The target is a cadherin domain of human Cadherin-23: TKAEYTAGVATDAKVGSELIQVLALDADIGNNSLVFYSILAIHYFRALANDSEDVGQVFTMGSMDGILRTFDLFMAYSPGYFVVDIVARDLAGHNDTAIIGIYILRDDQRVKIVINEIPDRVRGFEEEF

The starting design is an antibody Fv, with its heavy chain (HC) and light chain (LC) each numbered sequentially: VH: QVQLQQSGPRLVRPSQTLSLTCAISGDSVSNSSATWSWIRQSPSRGLEWLGRTRVRYIDLNDYAVSVKSRITVNPDTSRNQFTLQLNSVTPEDTALYYCARYGVGKEDGVYQPKEYWGQGTLVTVSS VL: QSALTQPASVSGSPGQSITISCTGTSSDVGNLDLVNWYQQHPDKAPKVLLYELEKRASGVSSRFSGSKSGNTASLTISGLQAEDQADYHCSSRDDDEDLVFGGGTKLTVL

Backbone model:
Amino acid sequence: TKAEYTAGVATDAKVGSELIQVLALDADIGNNSLVFYSILAIHYFRALANDSEDVGQVFTMGSMDGILRTFDLFMAYSPGYFVVDIVARDLAGHNDTAIIGIYILRDDQRVKIVINEIPDRVRGFEEEF
Amino acid sequence: QVQLQQSGPRLVRPSQTLSLTCAISGDSVSNSSATWSWIRQSPSRGLEWLGRTRVRYIDLNDYAVSVKSRITVNPDTSRNQFTLQLNSVTPEDTALYYCARYGVGKEDGVYQPKEYWGQGTLVTVSS
Amino acid sequence: QSALTQPASVSGSPGQSITISCTGTSSDVGNLDLVNWYQQHPDKAPKVLLYELEKRASGVSSRFSGSKSGNTASLTISGLQAEDQADYHCSSRDDDEDLVFGGGTKLTVL
Repeated sequence: TKAEYTAGVATDAKVGSELIQVLALDADIGNNSLVFYSILAIHYFRALANDSEDVGQVFTMGSMDGILRTFDLFMAYSPGYFVVDIVARDLAGHNDTAIIGIYILRDDQRVKIVINEIPDRVRGFEEEF
Repeated sequence: QVQLQQSGPRLVRPSQTLSLTCAISGDSVSNSSATWSWIRQSPSRGLEWLGRTRVRYIDLNDYAVSVKSRITVNPDTSRNQFTLQLNSVTPEDTALYYCARYGVGKEDGVYQPKEYWGQGTLVTVSS
Repeated sequence: QSALTQPASVSGSPGQSITISCTGTSSDVGNLDLVNWYQQHPDKAPKVLLYELEKRASGVSSRFSGSKSGNTASLTISGLQAEDQADYHCSSRDDDEDLVFGGGTKLTVL
């Protein structure tokens, strides 16, 4: 079972803006384990498009703090949204994965959009990993 | 393996246009996950980013403020290359010019930067 | 003027550890998590060592590490070797996604 997160990014967000922090809980290791976070894939869905597009690295993930930050400007991607696959790994090689849905918001609108389902293409893409 | 091969003149006179070409092998200039950039280096200013072109669902070109009025960077899909034009050059534009590919690859299943740089072209602007 | 300030030179002896600093102005400080470090030997293009502050590029020795404190990012080279003698550049992205480079630091191995 994958954790699912949702966040918004303003079209005028500056590069380096914090979007969301993820936290991996690993019962096997308890509270003292070191966890390292990485991005597995970034999928962009332009409004009304059926397929995702590869747009390169538009986000970064802090390896220690699990904070997803912007790495691009997002006006050119509006309207649309992203699905970001991430992994958390401990030193023992245990992995935990999560999915972050990122919706592009207009400047004066900050609406949390909850993604209840992963699109079929993203699910199939995940199985390839 | 991605390789970038630069070509263009080594001497340009003041007020003329500096034109450089970066030929790409091992990738496509239209690769939607890549960024194609020009950077120059001089003793007085060190490394200086000039601009980039990105082929996404639309072409995205961005230029450094210091040269924005004089620069054009274009992809050329038919020749699999990208170009720099810098108009109205002065001796202050004398520098070693690099083209570069910024992008990502996967190492152990995770994103990692894959940067490839051309060999460099020393351009002198002098009468 | 560069928005990232590096010392012009640093030196060290083989086996020692050295640190090269990269200090941002107020407008660029928030992007220190995006700092890259490059090594450049004479007559060669820069080669990325670290990206996004502390992440090592493929094939880069664990002797190279990155960190930050306040508005300063640091590259640390442990177990200094003769081949580490080179120029080192930091870079980051400003608020408009433009690449910004520091002035560069010449490392001399004594």

All structures and outcomes here come from computation, and none was measured by experiment.

In trial 1, scoring LC N31V+E52S suggests far poorer binding to the target. Beforehand, LC N31 in CDR-L1 only grazes target G16, while LC E52 in CDR-L2 hydrogen-bonds to target Q57 and rests against T60. The variant cannot be placed reliably on the target, so its contacts are unknown. Serine may be too short to stand in for glutamate, but either change could be responsible. The starting design remains the current lead.

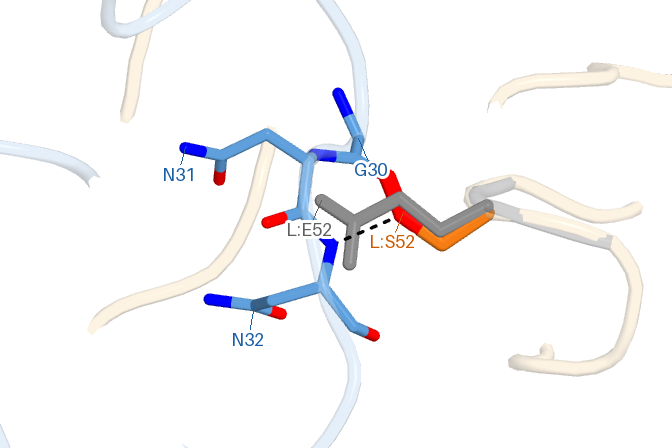
LC E52S with the old binder overlaid on the new pose, showing the old side chain in gray, the new one in orange, and target G30, N31 and N32 in blue. Only one of the repeated predictions is pictured each time, with dashes for its possible hydrogen bonds; the description keeps to bonds found in a majority of the models.

In trial 2, LC D33E+E97D is expected to improve binding. In CDR-L1, position 33 trades a salt bridge with target R69 for simple packing against it. In CDR-L3, the shorter LC D97 still touches target V15 and L73 and stops pressing on D72, although the two negative charges remain close. LC N31 also gains a hydrogen bond to the backbone of target G16. Less crowding between the acids may help, but the changes are not tested separately. Both carry forward into the current lead.

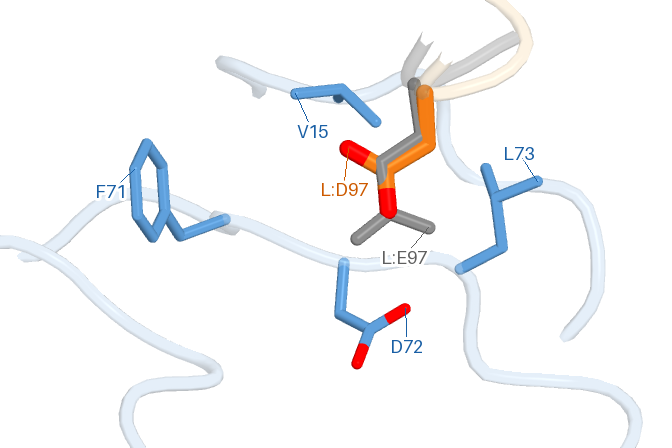
LC E97D beside target V15, F71, D72 and L73.

Trial 3 makes LC K55Y, and predicted affinity falls sharply. This CDR-L2 lysine donates a hydrogen bond to the backbone of target M61, and with tyrosine no trustworthy pose emerges. A slender, flexible side chain plausibly reaches that strand where a rigid ring cannot. The lysine stays.

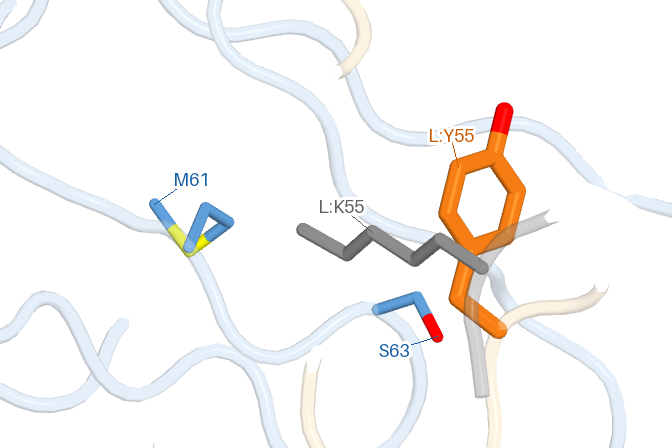
LC K55Y with target M61 and S63.

Relative to the current lead, HC L60W+V110K in trial 4 greatly weakens the modelled association. HC L60 in CDR-H2 sits against A76 in a target helix, whereas tryptophan finds no stable partner. HC V110 in CDR-H3 packs against target S38, whereas lysine only brushes S38 and R89. Next door, HC Y111 loses its backbone pairing with target I39 and its packing on I42, and new CDR-H2 contacts do not compensate. A positive charge near target R89 may unsettle CDR-H3, though the bulky tryptophan could also be to blame. Neither change is kept.

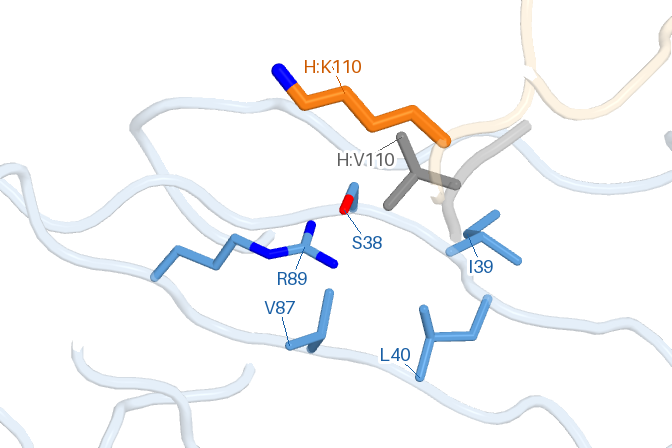
HC V110K with target S38, I39, L40, V87 and R89.

Scoring HC T35W+R56P in trial 5 suggests essentially unchanged binding. HC T35 in CDR-H1 has no lasting contact, while tryptophan reaches target G56, Q57, F71 and D72. Proline in CDR-H2 gives up only the arginine's faint touch on target V55 and Y77. Neighbouring residues gain contacts too, but HC Y57 lets go of target R46 and A76, and HC V104 leaves target Q57. The gains and losses appear to cancel, and the current lead stands.

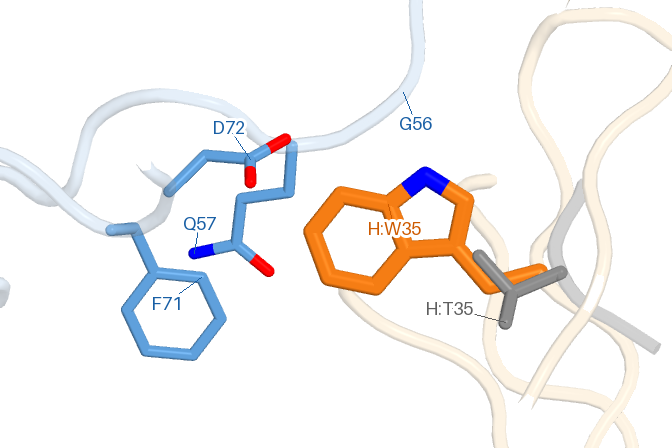
HC T35W with target G56, Q57, F71 and D72.

In trial 6, HC K106T+Y111Q is expected to leave binding about as it is. Both positions lie in CDR-H3. Threonine drops the lysine's hydrogen bond to the backbone of target L40. Glutamine keeps the backbone pairing with target I39 and contact with L40, but loses the tyrosine's wider packing and its hydrogen bond to I42. The backbone pairing may matter more than the ring, although new hydrogen bonds elsewhere could mask a cost. The pair is set aside.

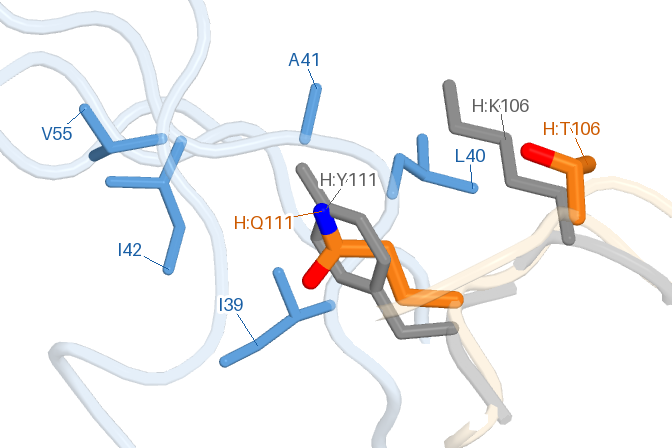
HC K106T+Y111Q with target I39, L40, A41, I42 and V55.

After LC D97V in trial 7, computed affinity is about the same. Valine removes the like charge near target D72 and packs against D72 and L73, but no longer reaches V15. HC R52 also gains a salt bridge to target D72. These contacts do not explain why relieving the repulsion brings no benefit. LC D97 is retained.

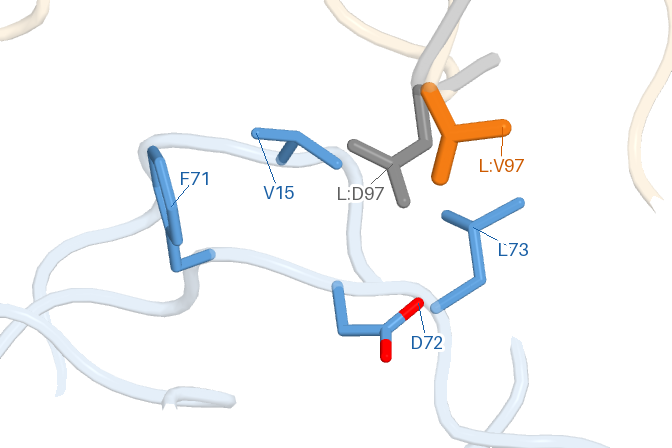
LC D97V with target V15, F71, D72 and L73.

Compared with the current lead, HC Y57P in trial 8 strengthens the predicted association. The CDR-H2 tyrosine leans on target R46 and hydrogen-bonds to the backbone of A76. Proline instead nestles against target Y44 and V55, while its backbone accepts a hydrogen bond from R46. Around it, HC R54 gains a hydrogen bond to target Y77, HC R56 a salt bridge to target E53, and HC I58 contact with target A76. Proline restricts the backbone, so it probably favors a loop shape that lets several neighbours engage at once. The change joins the current lead.

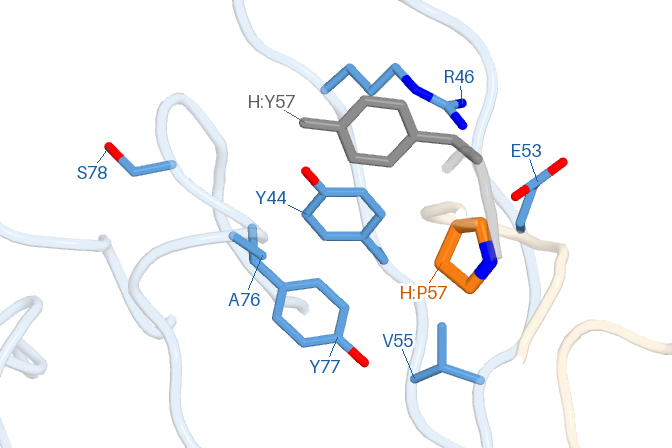
HC Y57P with target Y44, R46, E53, V55, A76 and Y77.

For trial 9, scoring LC L34Y suggests little difference in binding. The CDR-L1 leucine touches target F71. Tyrosine keeps that contact, adds target V15, G16 and T60, and hydrogen-bonds to the backbone of T70. However, hydrogen bonds from LC N31 and HC D108 disappear, as does the packing of HC L60. A richer local fit seems to be paid for elsewhere, and leucine stays.

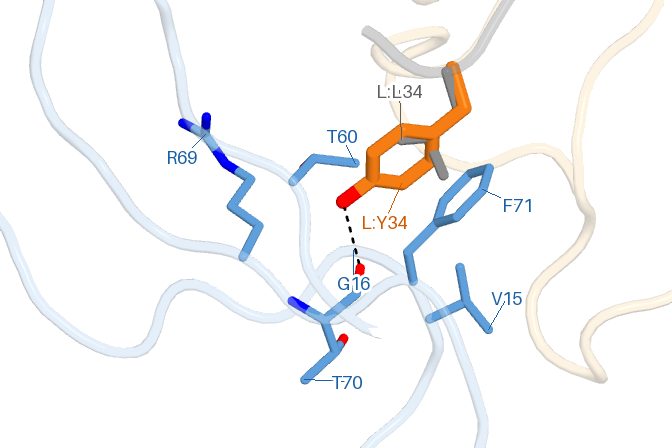
LC L34Y with target V15, G16, T60, R69, T70 and F71.

LC E33Y, in trial 10, is expected to leave binding much as it is. In the current lead the glutamate only skims target R69, whereas tyrosine packs against it, as aromatic rings often do with arginine. This and other added packing may be offset by the loss of the LC E52 hydrogen bond to target Q57 and the LC D95 salt bridge to target K14. The change is not adopted.

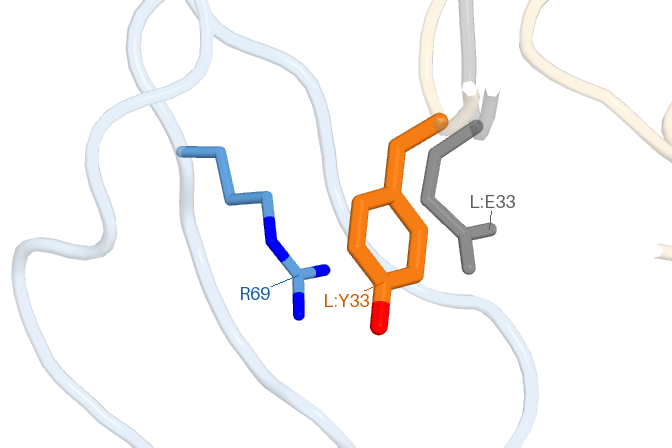
LC E33Y with target R69.

With HC V104I in trial 11, predicted affinity holds roughly level. The CDR-H3 valine lies against target G56 and Q57. Isoleucine contacts only Q57, and HC L60 slips off target A76. The extra carbon apparently finds nothing useful to fill on this loop, so valine remains.

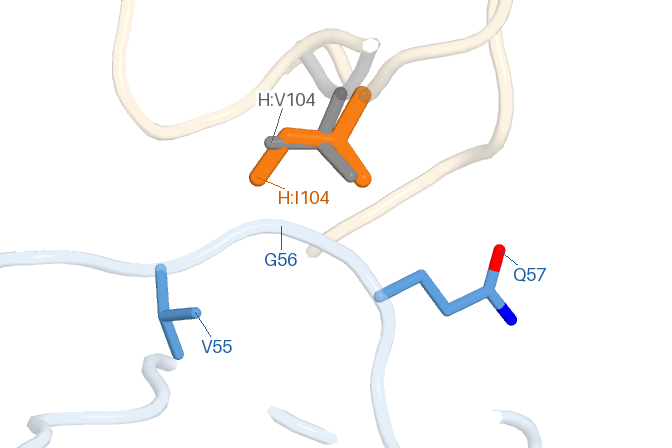
HC V104I with target V55, G56 and Q57.

Against the current lead, HC S32Y + LC D95Y in trial 12 weakens the modelled association. In CDR-H1, tyrosine replaces the serine's hydrogen bond to the backbone of target D54 with packing on D54 and V55. In CDR-L3, tyrosine still touches target K14 but cannot form the aspartate's salt bridge. Both positions keep their own backbone hydrogen bonds, yet CDR-H2 loses its salt bridge to target E53 and its hold on Y44 and R46. Added bulk seems a poor exchange for these polar contacts, though the cost cannot be assigned to either change. Both are dropped.

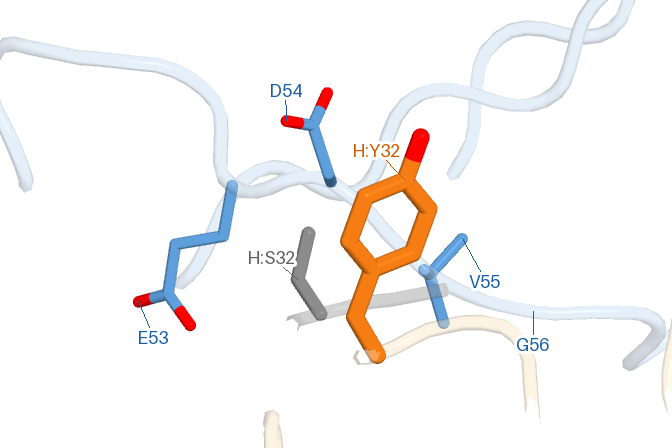
HC S32Y with target E53, D54, V55 and G56.

Scoring LC R93V in trial 13 points to poorer binding. The long CDR-L3 arginine lies against the ring of target F71, while valine touches V15 instead. Nearby, LC D95 loses both its packing and its salt bridge with target K14. Since new HC contacts do not make up the difference, the arginine may both cover target F71 and help position its own loop. It is retained.

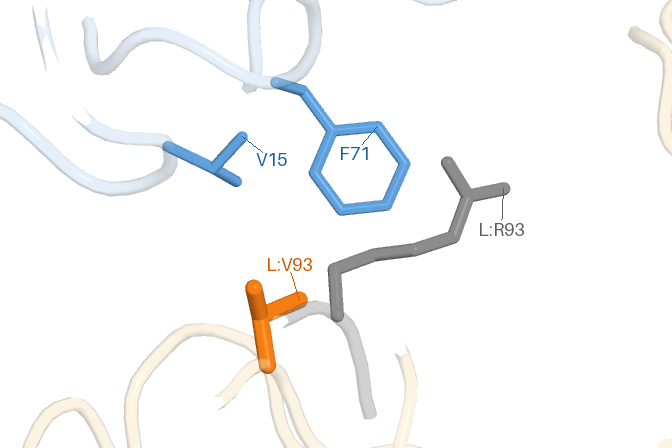
LC R93V with target V15 and F71.

In trial 14, HC S33T+Y111L is expected to improve binding slightly. In CDR-H1, threonine turns the serine's glancing contact into packing on target D54 and V55. In CDR-H3, leucine keeps the backbone pairing with target I39 and packs against I39 and I42, giving up contact with L40 and A41 and the tyrosine's side-chain hydrogen bonds. Threonine's extra methyl group and leucine's fit against the isoleucines are both plausible contributors, but neither is isolated. Both changes carry forward.

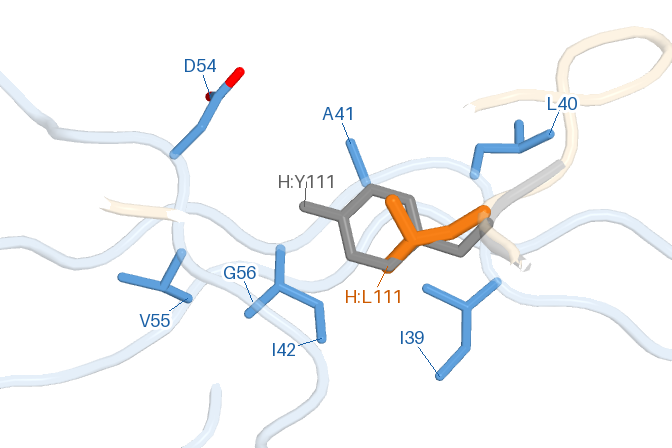
HC Y111L with target I39, L40, A41, I42, D54, V55 and G56.

The best design overall combines HC S33T+Y57P+Y111L with LC D33E+E97D and is predicted to bind far better than the start, with a confidently modelled interface: VH: QVQLQQSGPRLVRPSQTLSLTCAISGDSVSNSTATWSWIRQSPSRGLEWLGRTRVRPIDLNDYAVSVKSRITVNPDTSRNQFTLQLNSVTPEDTALYYCARYGVGKEDGVLQPKEYWGQGTLVTVSS VL: QSALTQPASVSGSPGQSITISCTGTSSDVGNLELVNWYQQHPDKAPKVLLYELEKRASGVSSRFSGSKSGNTASLTISGLQAEDQADYHCSSRDDDDDLVFGGGTKLTVL

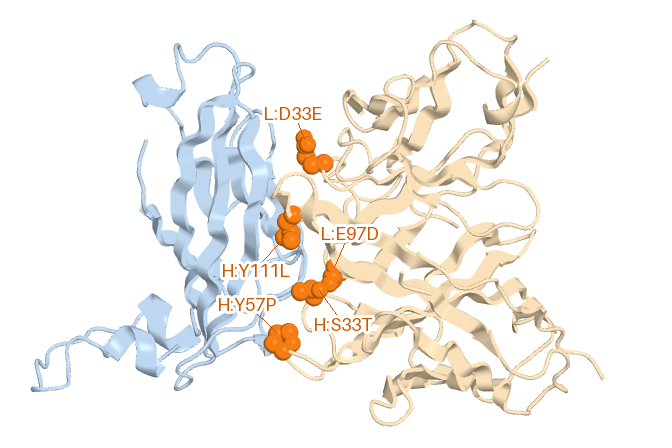
The final complex, with the target in pale blue, the binder in pale orange, and side chains that differ from the start as orange spheres.

On the HC side, the predictions favor a CDR-H3 that pairs its backbone with the target strand at I39. HC position 111 keeps that pairing as tyrosine, glutamine or leucine, so it need not be aromatic. In CDR-H2 they favor proline at HC 57, arginines at HC 54 and 56 facing target D72 and E53, and aliphatic side chains at HC 58 and 60 against the target helix. Small hydroxyl-bearing residues at HC 32 and 33 suit the target loop around D54.

On the LC side, they favor lysine at 55 for the backbone of target M61 and arginine at 93 against target F71. Acids at LC 52 and 95, facing target Q57 and K14, also look worth keeping, though that evidence comes from paired changes. LC 33, 34 and 97 and HC 104 allow some latitude.

The predictions argue against tyrosine at LC 55 and valine at LC 93 and, less certainly, against lysine at HC 110 or large rings at HC 32, HC 60 and LC 95. They also give little reason to add bulk simply to touch more of this target, because local gains repeatedly come with losses elsewhere in the interface.